Side-chain swaps in an antibody Fv against a YdhG-like protein

The target is a YdhG-like domain-containing protein from unclassified Ignavibacteriota: MAVKYQFLEEYLETLPINQREIVEELDRYVLNSSDKISFKFSYGLPFYEYIKNVCYINCKKNGVVNLGFWNGKFLKDIPGLEFEGRVMIKAFTYRILEDINEEVLVYSLHEALRLQDEMY

The starting Fv, with heavy and light chains each numbered sequentially: VH: EVQLVQSGAEVKKPGESLKISCQAFGYTFTDYHMEWIRQMPGQGLEWIGLIFPEEGLTNYNENFKGQATLSADKSSSTAYLQWSSLKASDTAMYFCARGWGFGFEEDFFAYWGQGTMVTVSS VL: DVVMTQTPLSLPVTPGEPASISCTSGQSLLDSDGDNLLHWYLQKPGQSPKLLIYKASNRASGVPDRFSGSGSGTDFTLKISRVEAEDVGVYFCSQALKNPATFGQGTKLEIK

Folding the sequences together gives this model.
């Protein structure tokens, strides 16, 4: 049975400290990229929506946190943004807070939003 | 119980088109990719492509771009493979399989349809 | 495309004996999450393929524990500790790290 959350804080309380810190930082970056982004839960995961879904967070049992980009196949030549079995979704992989490359992440978010403005 | 039920065997002539179906049961159709794999007689498995039914987004093996077209009907939980201008070399068993899905991000094929045999001969 | 090479292609086995199948990929299948995106399937005669082992070493639901997978990077092995008559069929490895997904040529396991 999928656990249903309404707010990110409820989800955060289920996470080990290291994953919580990463998710909090990712949430901050994503929400700061546009005031038009809304948070929601889909598939039991944190999702962020602009015109359509932009990205989502998946926390794995092994301690890894993925930030997946919905239209990832159109985000080309971005270091660390990989398909790795997803085919259409590209994701960043974080194990510790220091794995977050601010410059790359901010660029990727900006590009994801720009692509939606062009496509929709 | 997850189940994928494919349409029946087809006998075609070269140059004809194909449309075969795969109906999904026992899970949320729009949560997972539906992927297509073919197996020519006596040979191995060849990935054709996938569709993500929620968005209608597709991705194709480069070898089959321009030949294969994938589509889905969310209301009937049914995926379709269309093939234009069949050749004798397209004779194969065509499988649908449930692929990667959100929430689990599993990239293996745990569930397969029974297969649709397509024979292309003059 | 990532080339997947299986050996042997034909594997006759006496019932009760062990069997081993090798799968080699043209490049590492280790992803950023630390998983090897290498899977094993069995296609019994007249049937669709069925998942046996996912991510190199994890048995799929309902797969007997006589099946085991091992390996990392480019070299992987499927072992059957005691072959039974129901194990007859063609075994395929596959990689899912790179698009398109690709399969080994298959290993046909037969009872002697």

Every structure here, and every gain, loss or tie in binding, is estimated by computation rather than measured.

1. Light D33N removes a charge from CDR-L1, where the aspartate forms salt bridges with target K60 and R86 and hydrogen bonds with target N62, N66 and T93. Predicted binding is greatly improved, and this mutant becomes the incumbent, the design to beat. The asparagine keeps the bonds to N62 and N66, while heavy E105 takes over the pairing with K60. A neutral amide may be cheaper to bury here than a carboxylate.

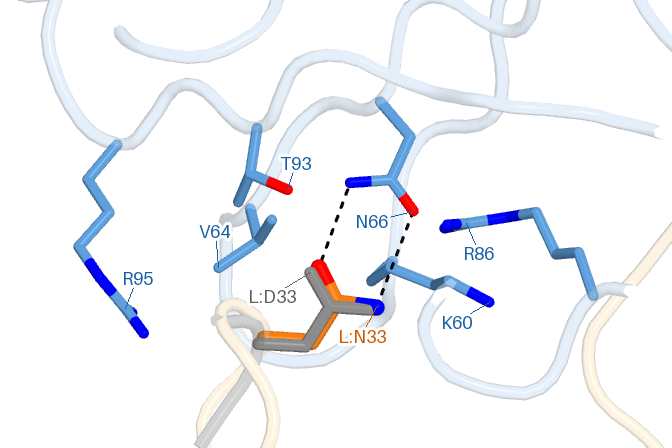
Light D33N is shown near target K60, N66, R86 and T93, with the old side chain gray, the new one orange and target residues blue. Each close-up shows one of several predicted models, with close polar atoms joined by dashes; only those that persist from model to model count as bonds in the text.

2. Heavy D31E lengthens a CDR-H1 residue resting against target Y43, while light N33P replaces the asparagine bonded to target N62 and N66. The modelled interaction gets weaker, so neither swap is kept. The glutamate still meets Y43, but the proline trades those hydrogen bonds for contact with target V64 and T93. Proline's inability to donate a hydrogen bond may matter, though the swaps are not tested separately.

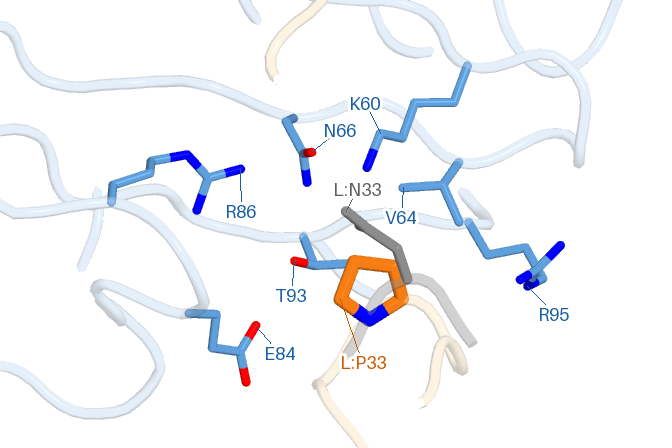
Light N33P is shown among target K60, V64, N66 and T93.

3. Heavy D107N alters a CDR-H3 residue that grazes target G85. Alongside it, light L97Y replaces a CDR-L3 leucine that lies against target E84 and shares a backbone hydrogen bond with G85. The pair is predicted to improve binding, and both join the incumbent. The asparagine reaches target V87, and the tyrosine adds a hydrogen bond to E84 while preserving the leucine's contacts. Either could account for the gain.

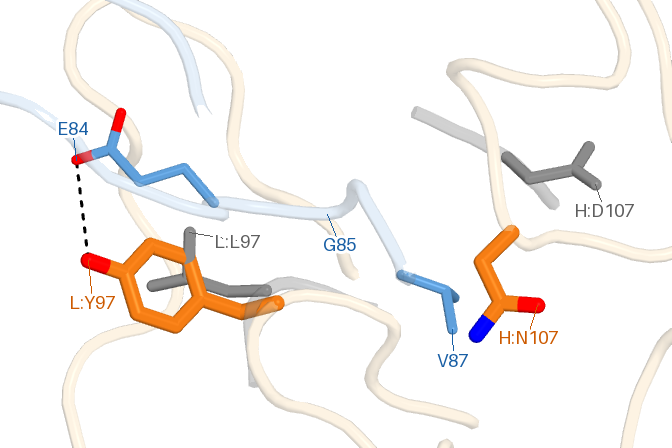
Light L97Y and heavy D107N appear beside target E84, G85 and V87.

4. Light L37F enlarges a CDR-L1 leucine that only brushes target E84 and G85. By the model, this mutant is less likely to bind, and leucine stays. The ring settles against G85, but the heavy E105 salt bridge to target K60 disappears, as do the light S32 contact with target T93 and the light N33 bond to target N66. The added bulk probably displaces its neighbours.

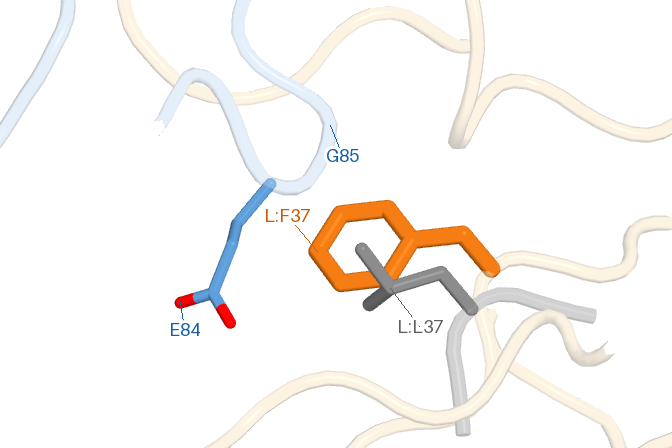
Light L37F is drawn with target E84 and G85.

5. Heavy E55P replaces a CDR-H2 glutamate that both leans on target W70 and hydrogen-bonds to it. Predicted binding is sharply reduced, and the incumbent stands. Proline finds no lasting contact, and heavy F52 also loses touch with W70. The missing glutamate contacts are a likely cause, perhaps compounded by proline's constraint on the backbone.

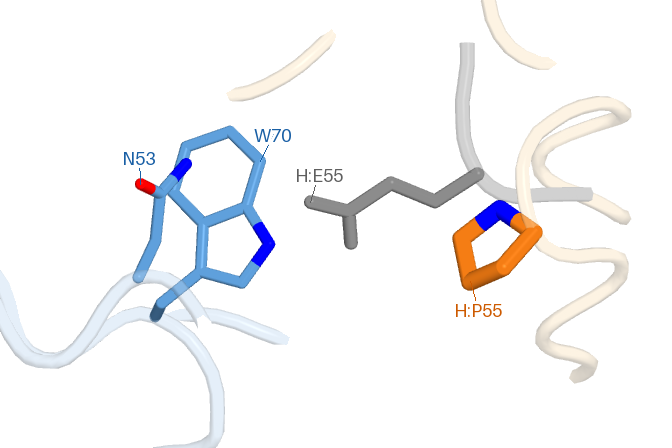
Heavy E55P is drawn with target N53 and W70.

6. Heavy E55L exchanges the same partner of target W70 for a hydrophobic residue with an ordinary backbone. The swap is predicted to impair binding severely and is dropped. Leucine, too, fails to engage the target consistently. Taken with the proline mutant, this suggests that the glutamate's reach and polar tip matter, and that backbone strain is not the whole explanation.

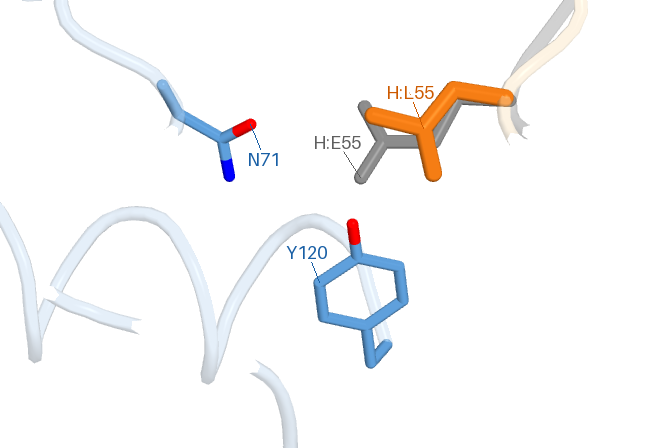
Heavy E55L appears near target N71 and Y120, with the old binder superimposed on the new pose.

7. Heavy L57W puts a large aromatic group in CDR-H2, where leucine touches target M88. The modelled interaction gets stronger, and tryptophan is carried forward. It retains M88 and extends to target W70 and I89. The broad indole ring probably covers more of this hydrophobic patch than leucine can.

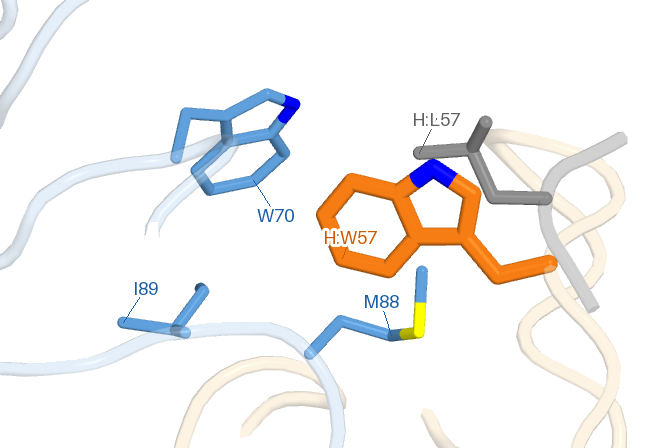
Heavy L57W is shown with target W70, M88 and I89.

8. Light A96T adds a branched, polar side chain at a CDR-L3 position in marginal contact with target G85. Predicted binding is essentially unchanged, so the incumbent keeps alanine. Threonine's contact is just as faint, which may explain the indifference. Light D31 no longer sits close to the like charge of target E84, but that brings no evident benefit.

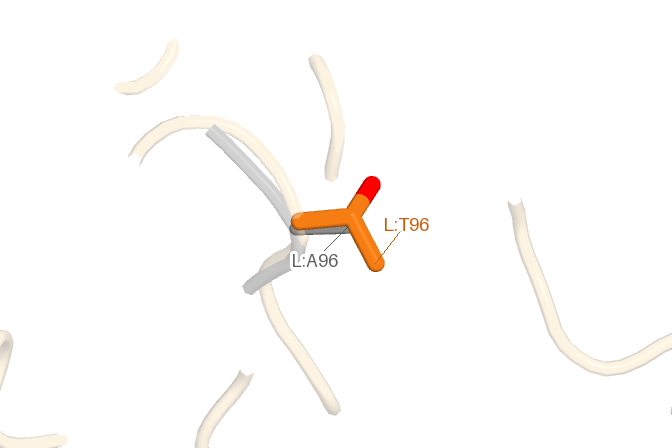
Light A96T is shown with no target residue near enough to draw.

9. Light N33G deletes the side chain that hydrogen-bonds to target N66, at a position whose backbone bonds to target N62. Predicted binding is reduced, and asparagine remains. Glycine holds N62 but loses N66, and new bonds from light S32 to target N62 and T93 apparently do not compensate. The amide therefore seems useful in itself, beyond being uncharged.

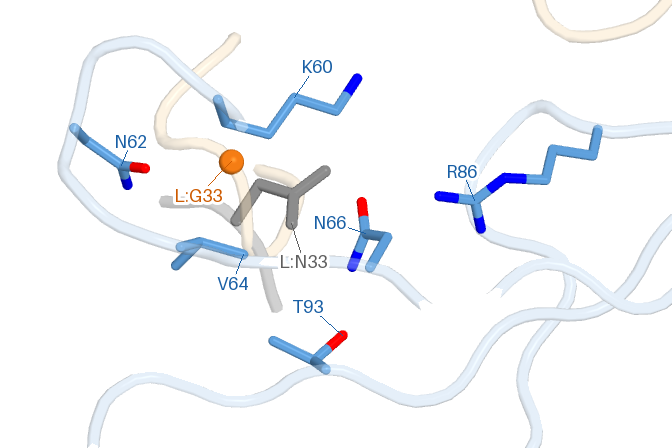
Light N33G appears among target K60, N62, N66 and T93.

10. Light D31R reverses the charge of a CDR-L1 aspartate lying against target E84, another acid. The mutant is less likely to bind, by the model, and is set aside. Arginine bonds to the backbone of E84 but brings its positive charge near target K60 and R86, and light N33 loses its bond to target N66. Although heavy E105 gains a salt bridge to R86, the swap seems to exchange one repulsion for another.

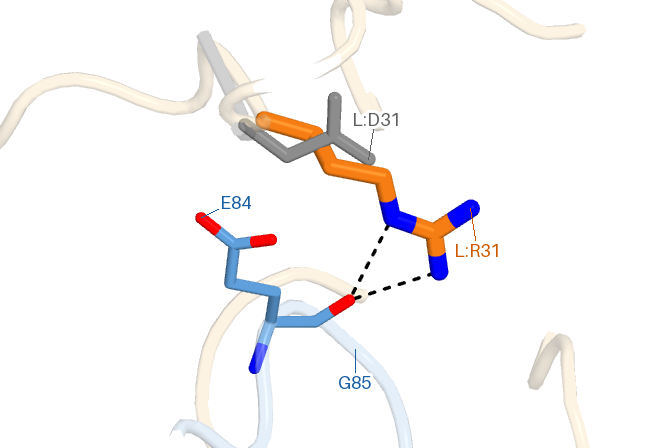
Light D31R is shown beside target E84 and G85.

11. Heavy N59K adds a charge where CDR-H2 touches target V87, and light Y97I replaces the tyrosine that rests on target E84 and bonds through its backbone to target G85. Together they are predicted to impair binding, leaving the incumbent in place. Lysine still meets V87 and isoleucine still meets E84, but the backbone bond is gone. Isoleucine's branching near the main chain may disturb it, though the lysine could also contribute to the decline.

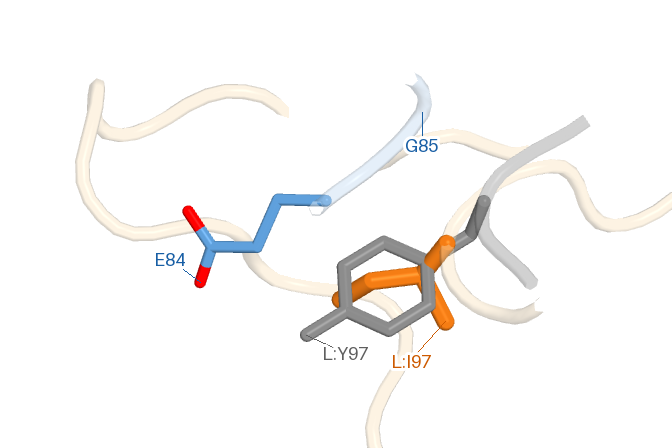
Light Y97I is drawn with target E84 and G85.

12. Heavy F102M substitutes a flexible chain for a CDR-H3 ring that contacts target Y43. The modelled interaction stays about as strong, and phenylalanine is retained. Methionine touches target L45 instead, while heavy E105 gains a salt bridge to target R86 and light N99 meets target V87. An aromatic ring seems dispensable here when another hydrophobic group takes its place.

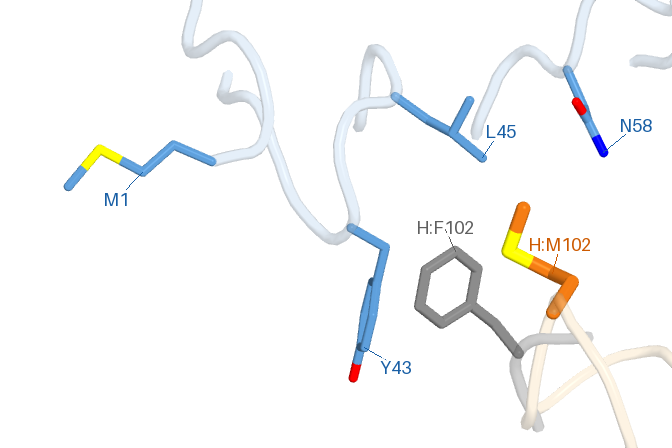
Heavy F102M appears with target M1, Y43, L45 and N58.

13. Heavy D31E, at the contact with target Y43, is now combined with heavy F52R, which replaces a CDR-H2 ring lying against target W70. Predicted binding is reduced, and neither swap is adopted. Glutamate keeps Y43, and arginine touches W70 while bonding to its backbone and to target N71. However, heavy E55 no longer rests on W70, and heavy W57 leaves target W70 and I89 for target N71, F74 and M119. This rearrangement plausibly outweighs the new bonds, although neither swap can be blamed alone.

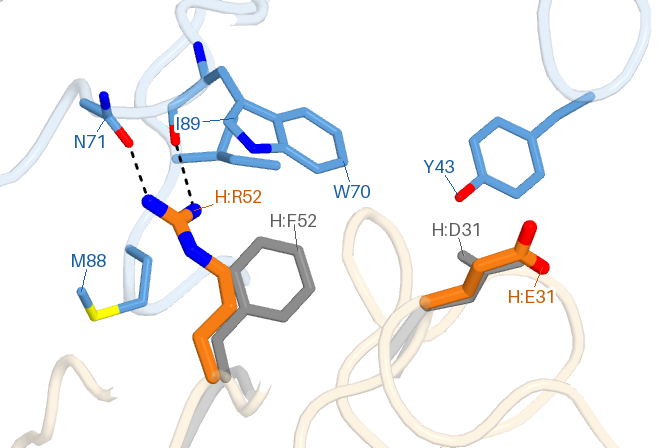
Heavy F52R and D31E appear near target Y43, W70, N71 and I89, with the old binder superimposed on the new pose.

14. Heavy F104P removes a CDR-H3 ring nestled among target Y43, L45, F47, Y56, W70 and I89. Predicted binding is about the same, and the incumbent is kept. Proline reaches only W70 and I89, while heavy E105 gains close contact and a salt bridge with target R86. That may offset the loss, but the contacts do not fully explain the tolerance.

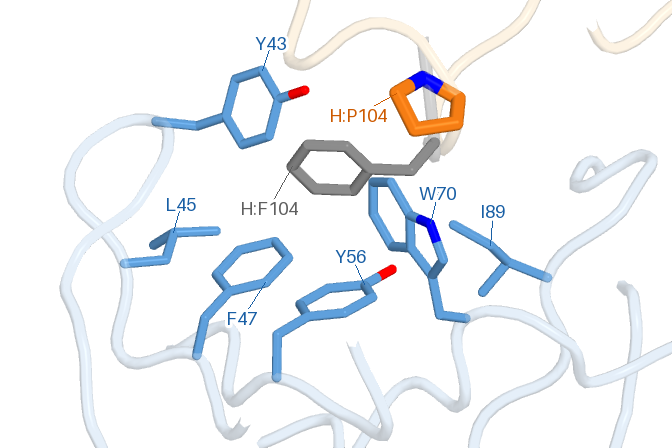
Heavy F104P is shown among target Y43, L45, F47, Y56, W70 and I89.

The best design overall carries light D33N and L97Y with heavy L57W and D107N, and its predicted binding is greatly improved over the start: VH: EVQLVQSGAEVKKPGESLKISCQAFGYTFTDYHMEWIRQMPGQGLEWIGLIFPEEGWTNYNENFKGQATLSADKSSSTAYLQWSSLKASDTAMYFCARGWGFGFEENFFAYWGQGTMVTVSS VL: DVVMTQTPLSLPVTPGEPASISCTSGQSLLDSNGDNLLHWYLQKPGQSPKLLIYKASNRASGVPDRFSGSGSGTDFTLKISRVEAEDVGVYFCSQAYKNPATFGQGTKLEIK

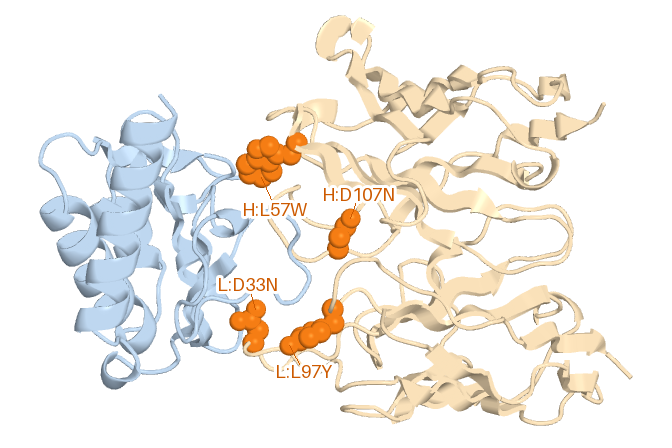
The final complex is shown with the target pale blue, the binder pale orange and the side chains that differ from the start as orange spheres.

The predictions favor a binder that serves both a hydrophobic and a polar region of this target. Around target W70, M88 and I89, they favor aromatic side chains at heavy 52 and 57 and, especially, glutamate at heavy 55, which still lies against W70 in the final design, though without its earlier hydrogen bond. Heavy F102 and F104 cover the adjoining surface around target Y43, but tolerate methionine and proline respectively.

In the polar region, the predictions favor a neutral amide at light 33 bonded to target N66, with heavy E105 supplying the countercharge to target K60. Along the target loop from E84 to V87, they favor tyrosine at light 97 and asparagine at heavy 107, a benefit seen only as a pair.

The swaps to avoid, by the model, are proline or leucine at heavy 55, aspartate or glycine at light 33, phenylalanine at light 37 and arginine at light 31. Proline at light 33, isoleucine at light 97 and arginine at heavy 52 are suspect, though each was tried only alongside another swap. Above all, the predictions favor added contacts that leave the existing hold on target W70 and N66 intact.